The target was the bacterial transcription antitermination protein NusB.

Target sequence: MVKGSRHKARQAAVQALYQWQLTQQAPGDIEDHFILDHAMDDVDVEYFHHLVREIPLHRHELDDHIIPHLDRDLSEVDPVERAILRLGTFEFEFHPEIPYKVVLDEAVELAKTFGAEHGHKYVNAILDKVALDLRAQEVRAERSSA

Starting minibinder: QITEEEFEEAAKEVAKEYAERYDKDGDKAIDKITKRLIKALRILKKKGSTIEELYRFLFFMIIN

Here is the predicted structure of the unmutated complex.
């Protein structure tokens, strides 16, 4: 059986996390409704579940990695960008099997799909700095071979 | 100021577009999506969200 798309799982997760951030409804309720309502045929549903359940559980730890690189309070960051920053940071920290460039590229693509004007540049700038904190050896290796 | 009727109408329009986009064609599916959107919108309204923020939420849920 062909596994569904992780890219589409991230897209759905950003939508679920956006709702969670704004409404503070339980993430489990939100993810269950997404599966029932959305066409998830081409989506890696296991990865979607994983993102929506785990990111809120680790919110404080993820925010601690993000906040030092912001020029404003996290509450003043656009809610879509905030969700993408949390998702990218989560993958940097908890999914070392995903190369840091892939995490970054996926986050930028999410920002382009969902974001307002210039949001993808902001996401790229912040996550590039977070990668130096969480993936330092990988980042140095990439810069050395370039 | 947004009314309950405006919430219901806006949520129903988004649910129809969503059902159409994802080949979910039953009145039952539209009803379920509509009720979930209205529940979320009521929470946002209670939290003091502006009409612009409520419309952004609705449009964001149908992107892609």
């Amino acid at each position: 059986m062909v596994k569904g798309s992780r890219h589409k799982a991230r897209q759905a997760a950003v939508q679920a996390l956006y709702q969670w951030q704004l409404t503070q409804q339980a993430p489990g309720d939100i993810e269950d409704h997404f599966i029932l309502d959305h066409a998830m045929d081409d989506v890696d549903v296991e990865y979607f579940h994983h993102l929506v359940r785990e990111i809120p559980l680790h919110r404080h730890e993820l925010d601690d990695h993000i906040i030092p690189h912001l020029d404003r309070d996290l509450s003043e960051v656009d809610p879509v960008e905030r969700a993408i920053l949390r998702l990218g940071t989560f993958e940097f920290e908890f999914h070392p099997e995903i190369p840091y460039k892939v995490v970054l590229d996926e986050a930028v693509e999410l920002a382009k799909t969902f974001g307002a004007e210039h949001g993808h540049k902001y996401v790229n700038a912040i996550l590039d700095k977070v990668a130096l904190d969480l993936r330092a050896q990988e980042v140095r290796a990439e810069r050395s071979s370039a | 100021q947004i009314t309950e009727e405006e919430f219901e109408e806006a949520a129903k329009e988004v649910a129809k577009e969503y059902a159409e986009r994802y080949d979910k064609d039953g009145d039952k599916a539209i009803d379920k999506i509509t009720k979930r959107l209205i529940k979320a919108l009521r929470i946002l309204k209670k939290k003091g969200s502006t009409i612009e923020e409520l419309y952004r939420f609705l449009f964001f849920m149908i992107i892609n």

All structures and changes in binding described here came from computation, not from measurement.

## Round 1: Leu44 and Phe57

The starting design, the first template, received Leu44 to Ile and Phe57 to Leu. Leu44, in binder helix 2, had packed on target Leu22 and Thr23, and Phe57, in helix 3, on target Tyr18 and Gln19.

Under these mutations, predicted binding was far worse, and no reliable complex emerged. Both residues stayed hydrophobic, so shape probably mattered, though neither could be blamed alone. The template was kept.

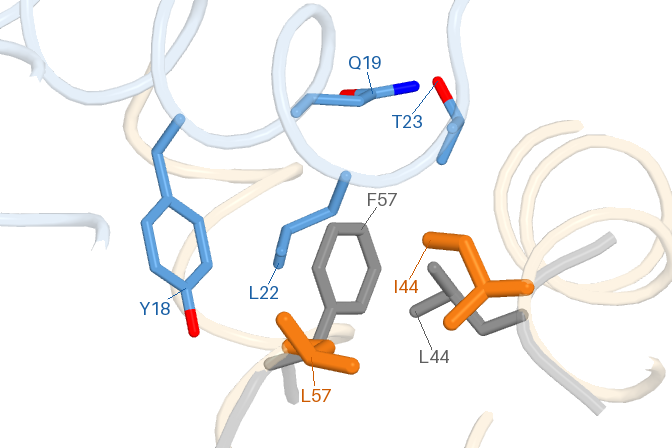
Phe57 to Leu and Leu44 to Ile are overlaid on the template's pose by target Tyr18, Gln19, Leu22 and Thr23, with old side chains gray, new ones orange and target residues blue. Only one of the repeated predictions is pictured each time, with dashes for its possible hydrogen bonds; the text goes by what most predictions agree on, which may be fewer bonds.

## Round 2: Tyr22 and Arg36

The mutations were Tyr22 to Lys and Arg36 to Phe. Tyr22, in helix 1, had rested on target Ala39. Arg36, in helix 2, had packed on target His33 and formed a salt bridge with Asp37.

This binder was predicted to bind more weakly than the template and was dropped. Phe36 lay against target Gln19, Ile30 and His33, while binder Lys22 and Lys24 met target His38. The new packing perhaps could not repay a salt bridge lost without replacement.

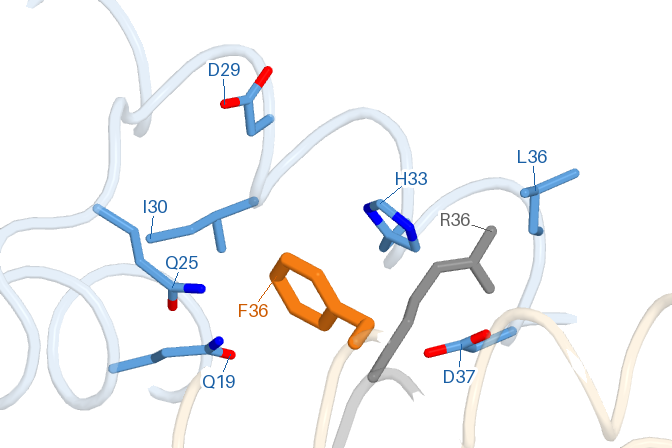
Arg36 to Phe is shown with target Gln19, Ile30, His33 and Asp37.

## Round 3: Tyr22 and Ala40

Tyr22 to Ile came with Ala40 to His. Tyr22 had contacted target Ala39, while Ala40, in helix 2, only grazed target Gln19, Thr23 and Gln25.

The pair made modelled binding far weaker, leaving no trustworthy pose, and was discarded. A lightly touching alanine can mark a tight space, which histidine may have overfilled.

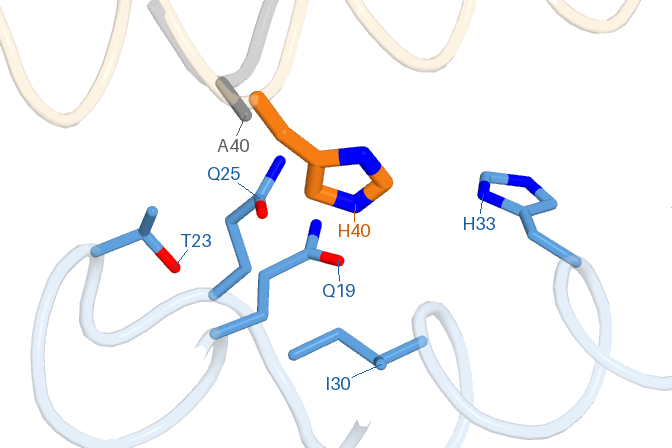
Ala40 to His is overlaid on the template's pose near target Gln19, Thr23 and Gln25.

## Round 4: Arg56 and Phe57

Helix 3 received Arg56 to Lys and Phe57 to Leu. Arg56 had formed a salt bridge with target Asp78, and Phe57 had covered target Tyr18 and Gln19.

Against the template, the computed outcome was strongly negative, with no dependable pose. Lysine preserved the charge, and Leu57 had also appeared in round 1, so suspicion fell on the missing phenyl ring. The template stood.

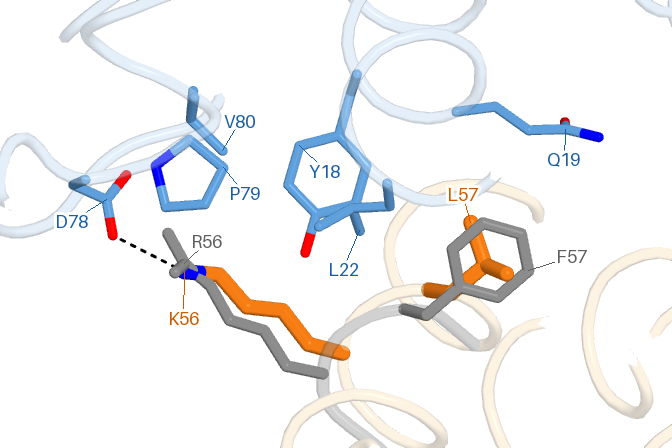
Arg56 to Lys and Phe57 to Leu appear with target Tyr18, Gln19 and Asp78.

## Round 5: Lys24, Lys32 and Arg36

This round combined Lys24 to Arg, Lys32 to Arg and Arg36 to Tyr. Lys24, in a loop, had brushed target Leu36, Asp37 and His38. Lys32, in helix 2, had no lasting partner, and Arg36 had engaged target His33 and Asp37.

Under these mutations, predicted binding was better, and this became the template. Tyr36 packed on target His33 and Gln19, hydrogen bonding to the latter. Arg32 lay on target Leu36 and took over the Asp37 salt bridge. Arg24 hydrogen bonded to the backbone of target Leu36, and binder Tyr22 to that of His38 and Ala39. Unlike round 2, a ring arrived at position 36 while Asp37 kept a charged partner, which may explain the difference.

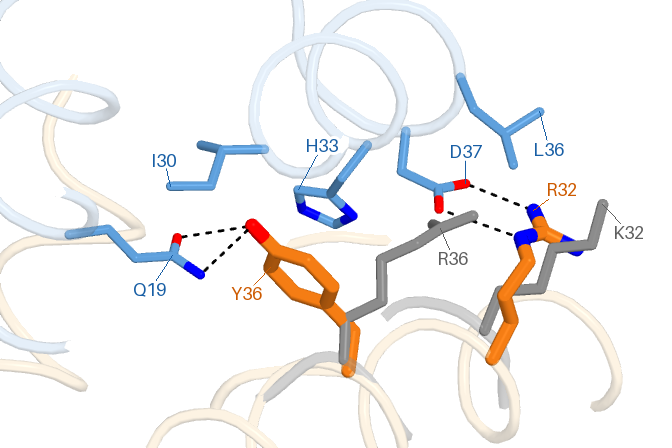
Arg36 to Tyr and Lys32 to Arg are shown with target Gln19, His33, Leu36 and Asp37.

## Round 6: Ile33, Lys39 and Lys47

Helix 2 received Ile33 to Val, Lys39 to Trp and Lys47 to Gln. Ile33 had packed on target His33 and Asp37, Lys39 had skimmed target Gln25, and Lys47 had rested on target Thr23.

This binder was expected to bind far more weakly, could not be placed reliably, and was dropped. Shortened side chains or the bulky tryptophan could each have spoiled the fit.

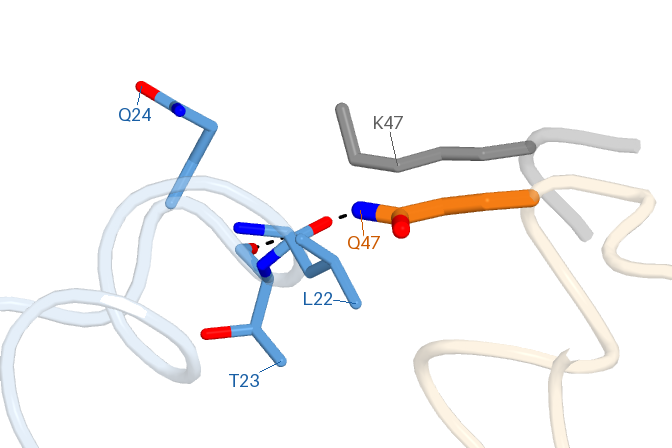
Lys47 to Gln is shown beside target Leu22, Thr23 and Gln24.

## Round 7: Ala40 and Ile43

Ala40 to Tyr was paired with Ile43 to Val. In helix 2, Ala40 had lain just within reach of target Gln19, Thr23 and Gln25, and Ile43 had packed on the last two.

The pair made predicted binding far weaker, with no convincing complex, so the template stayed. Crowding at position 40 was again plausible, although valine may also have removed useful packing.

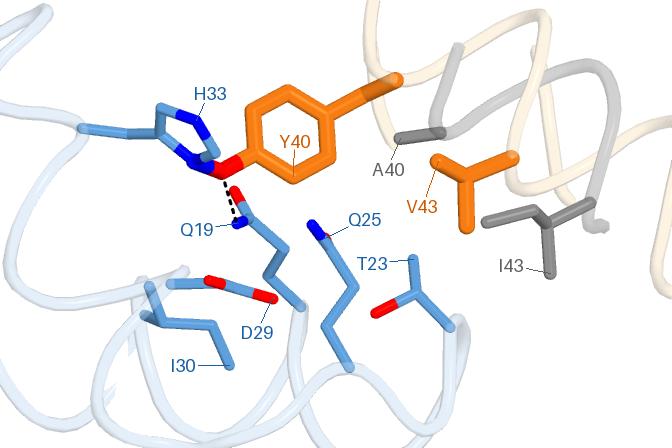
Ala40 to Tyr and Ile43 to Val appear with target Gln19, Thr23 and Gln25.

## Round 8: Arg32 and Phe57

The mutations were Arg32 to Tyr and Phe57 to Lys. Arg32 had contacted target Leu36 and paired with Asp37, while Phe57 had packed on target Tyr18 and Gln19.

The computed outcome was strongly negative, with no settled pose, and the template remained. The variant removed a salt bridge's positive partner and put charge where a nonpolar ring had packed, either of which could have been costly.

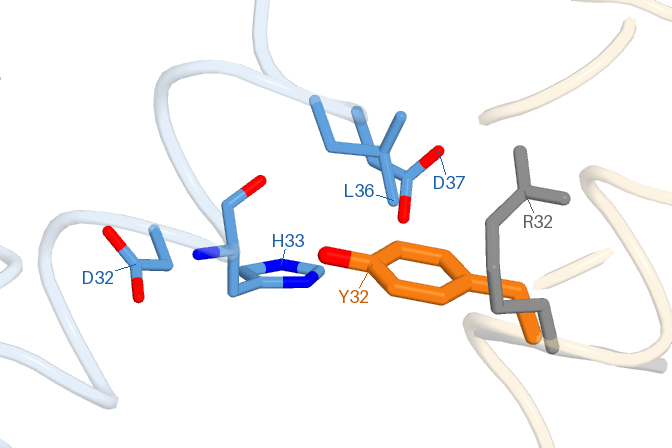
Arg32 to Tyr is overlaid on the template's pose near target His33, Leu36 and Asp37.

## Round 9: Tyr36 and Phe60

Tyr36 to Arg came with Phe60 to Tyr. Tyr36 had engaged target Gln19 and His33. Phe60, in helix 3, had nestled among target Val14, Gln15, Tyr18, Val80 and Phe114.

Under these mutations, predicted binding was far worse, and neither was kept. Arg36 regained its salt bridge to target Asp37 but lacked the Gln19 hydrogen bond. Tyr60 kept a backbone hydrogen bond to target Gln15 yet no longer packed on it or Val14. Its hydroxyl probably suited this largely hydrophobic pocket poorly, though the reversion at 36 may have contributed.

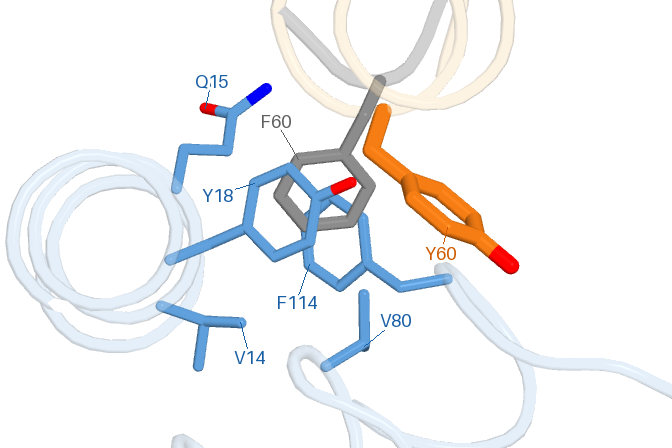
Phe60 to Tyr is shown among target Val14, Gln15, Tyr18, Val80 and Phe114.

## Round 10: Leu37 and Glu52

The mutations were Leu37 to Tyr in helix 2 and Glu52 to Lys in helix 3. Neither original residue had touched the target consistently.

This binder was predicted to bind more strongly and became the template. Tyr37 packed on target His33 and hydrogen bonded to it, while Lys52 found no partner. The longer, polar ring was the likelier contributor, though the charge reversal was not tested separately.

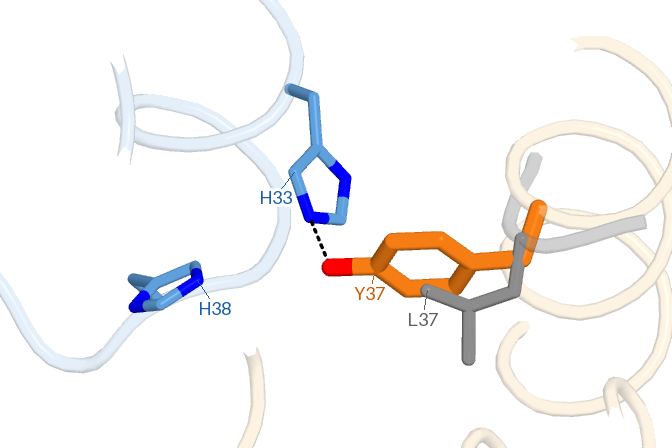
Leu37 to Tyr is shown with target His33 and His38.

## Round 11: Ile33, Lys47 and Phe57

This round combined Ile33 to Met, Lys47 to Leu and Phe57 to His. Ile33 had rested on target Asp37, Lys47 on target Thr23, and Phe57 on target Tyr18 and Gln19.

The set made modelled binding far weaker, gave no credible pose, and was discarded. Histidine's smaller, more polar ring may have substituted poorly for phenylalanine, but the other mutations clouded that reading.

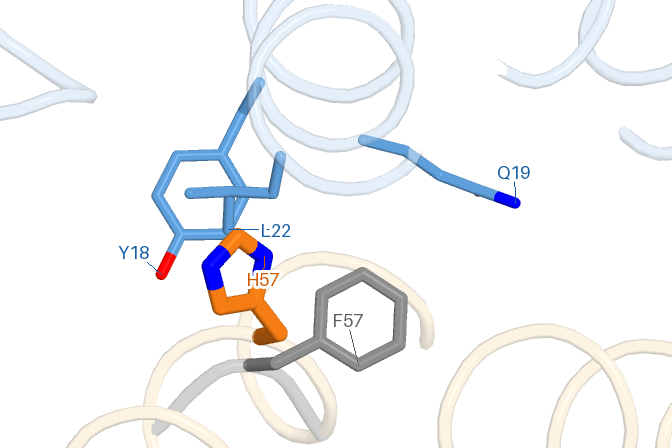
Phe57 to His is overlaid on the template's pose by target Tyr18, Gln19 and Leu22.

## Round 12: Arg56 and Phe60

Helix 3 received Arg56 to Tyr and Phe60 to Tyr. Arg56 had paired with target Asp78, and Phe60 had filled the pocket around target Val14, Val80 and Phe114.

The computed outcome was strongly negative, and the template was retained. Tyr60 had allowed a pose in round 9, but here none was reliable, perhaps because the charge facing Asp78 was gone too.

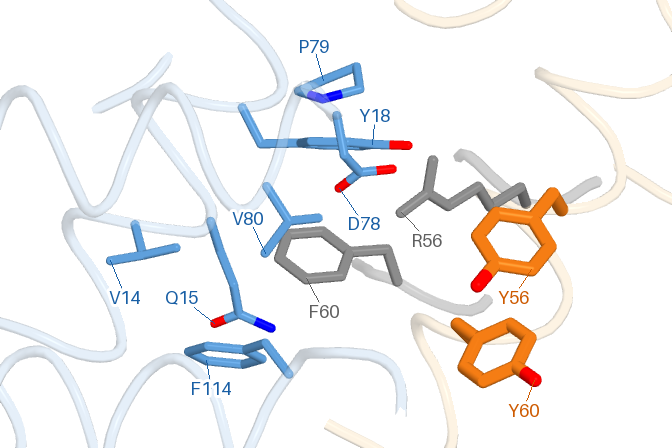
Phe60 to Tyr and Arg56 to Tyr are overlaid on the template's pose near target Val14, Asp78, Val80 and Phe114.

## Round 13: Ala40 and Lys47

Ala40 to Trp was paired with Lys47 to Asp. Ala40 had sat close to target Gln19, Thr23 and Gln25, and Lys47 had packed on Thr23.

Under these mutations, predicted binding was far worse, with no dependable complex, and both were dropped. Tryptophan probably lacked room, while aspartate offered neither lysine's reach nor its charge.

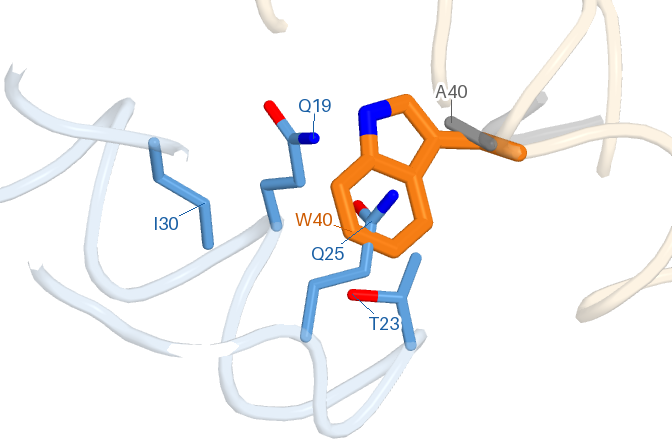
Ala40 to Trp is overlaid on the template's pose by target Gln19, Thr23, Gln25 and Ile30.

## Round 14: Arg32 and Leu44

The mutations were Arg32 to Met and Leu44 to Phe. Arg32 had engaged target Leu36 and Asp37, and Leu44 target Leu22 and Thr23.

This binder was expected to bind far more weakly, and its placement was uncertain. Methionine could form no salt bridge, and phenylalanine may have fitted poorly in leucine's space. The template was unchanged.

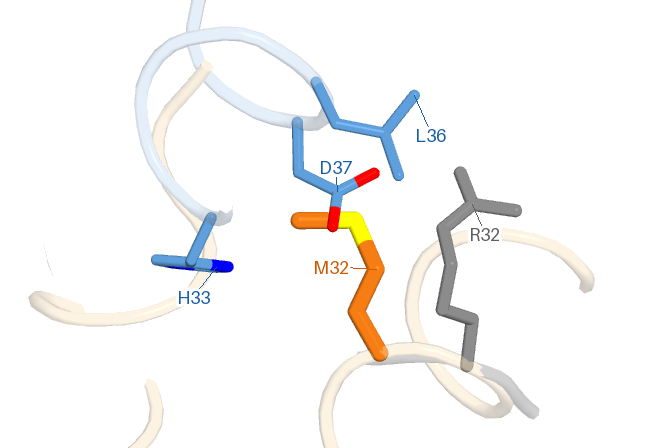
Arg32 to Met is overlaid on the template's pose near target His33, Leu36 and Asp37.

## Round 15: Tyr18 and Tyr22

Helix 1 received Tyr18 to Phe and Tyr22 to Leu. Both tyrosines had packed on target His38, with Tyr18 also hydrogen bonding to it and Tyr22 reaching Ala39.

The pair made predicted binding stronger and was carried forward. Phe18 still packed on target His38, Leu22 spanned target Asp37 to Ala39, and binder Arg24 gained a salt bridge to Asp37. Nonpolar packing apparently sufficed here. Leucine's tolerance also hinted that His40, more than Ile22, had hurt round 3.

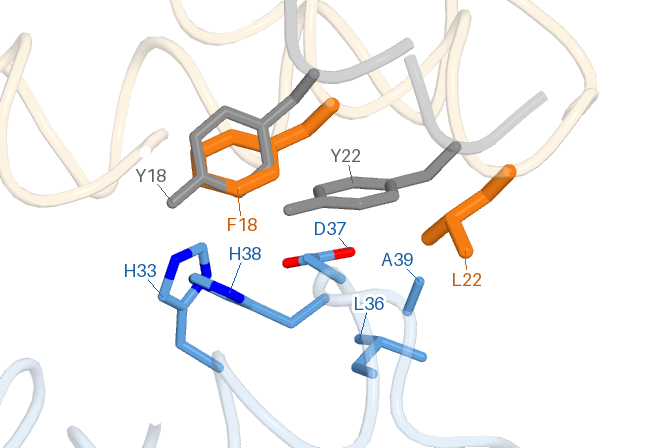
Tyr22 to Leu and Tyr18 to Phe appear with target His33, Asp37, His38 and Ala39.

## Round 16: Asp23 and Ile51

The mutations were Asp23 to Gly, in a loop, and Ile51 to Ser, in helix 3. Neither residue had maintained contact with the target.

Against the template, the computed outcome was positive, and both were kept. Neither new residue engaged the target, so contacts did not explain the gain.

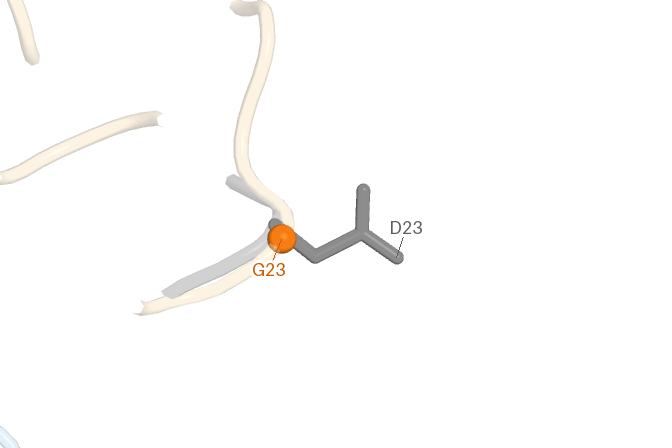
Asp23 to Gly is shown, with no target residue near enough to draw.

## What the predictions favored

The best design, from round 16, combined the mutations of rounds 5, 10, 15 and 16. It had a confidently modelled interface and was predicted to bind far better than the start.

Final sequence: QITEEEFEEAAKEVAKEFAERLGRDGDKAIDRITKYYIKALRILKKKGSTSKELYRFLFFMIIN

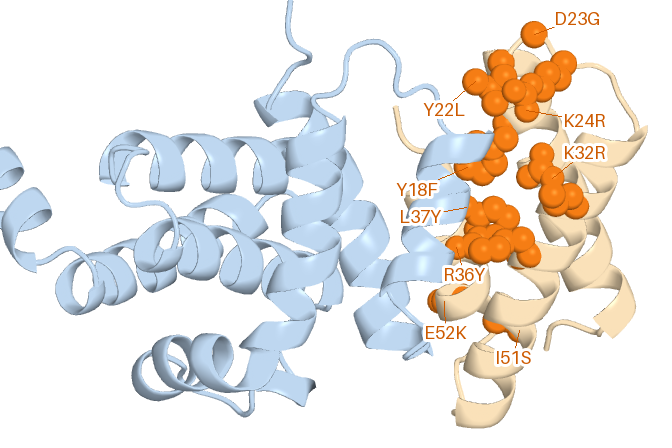
The final complex shows the target in pale blue, the binder in pale orange, and side chains differing from the start as orange spheres.

Since mutations always came in groups, each preference remained an inference. The predictions favored keeping helix 3's anchors: Phe60 in the pocket of target Val14, Val80 and Phe114, Phe57 on target Tyr18 and Gln19, and a positive Arg56 opposite target Asp78. Binder Met61 and Ile63 completed this patch around target Gln15.

Along helix 2, they favored aliphatic Ile43 and Leu44 and the long Lys47 around target Thr23, with Ile33 and a positive Arg32 facing target Asp37. Tyrosines at 36 and 37 supplied both packing and hydrogen bonds to target Gln19 and His33. In helix 1, nonpolar Phe18 and Leu22 suited the target's Asp37 to Ala39 stretch.

The changes to avoid, by these predictions, were large side chains at binder position 40, a hydroxyl on Phe60, smaller or polar replacements for Phe57, reshaping Leu44, and leaving target Asp37 or Asp78 without a positive partner.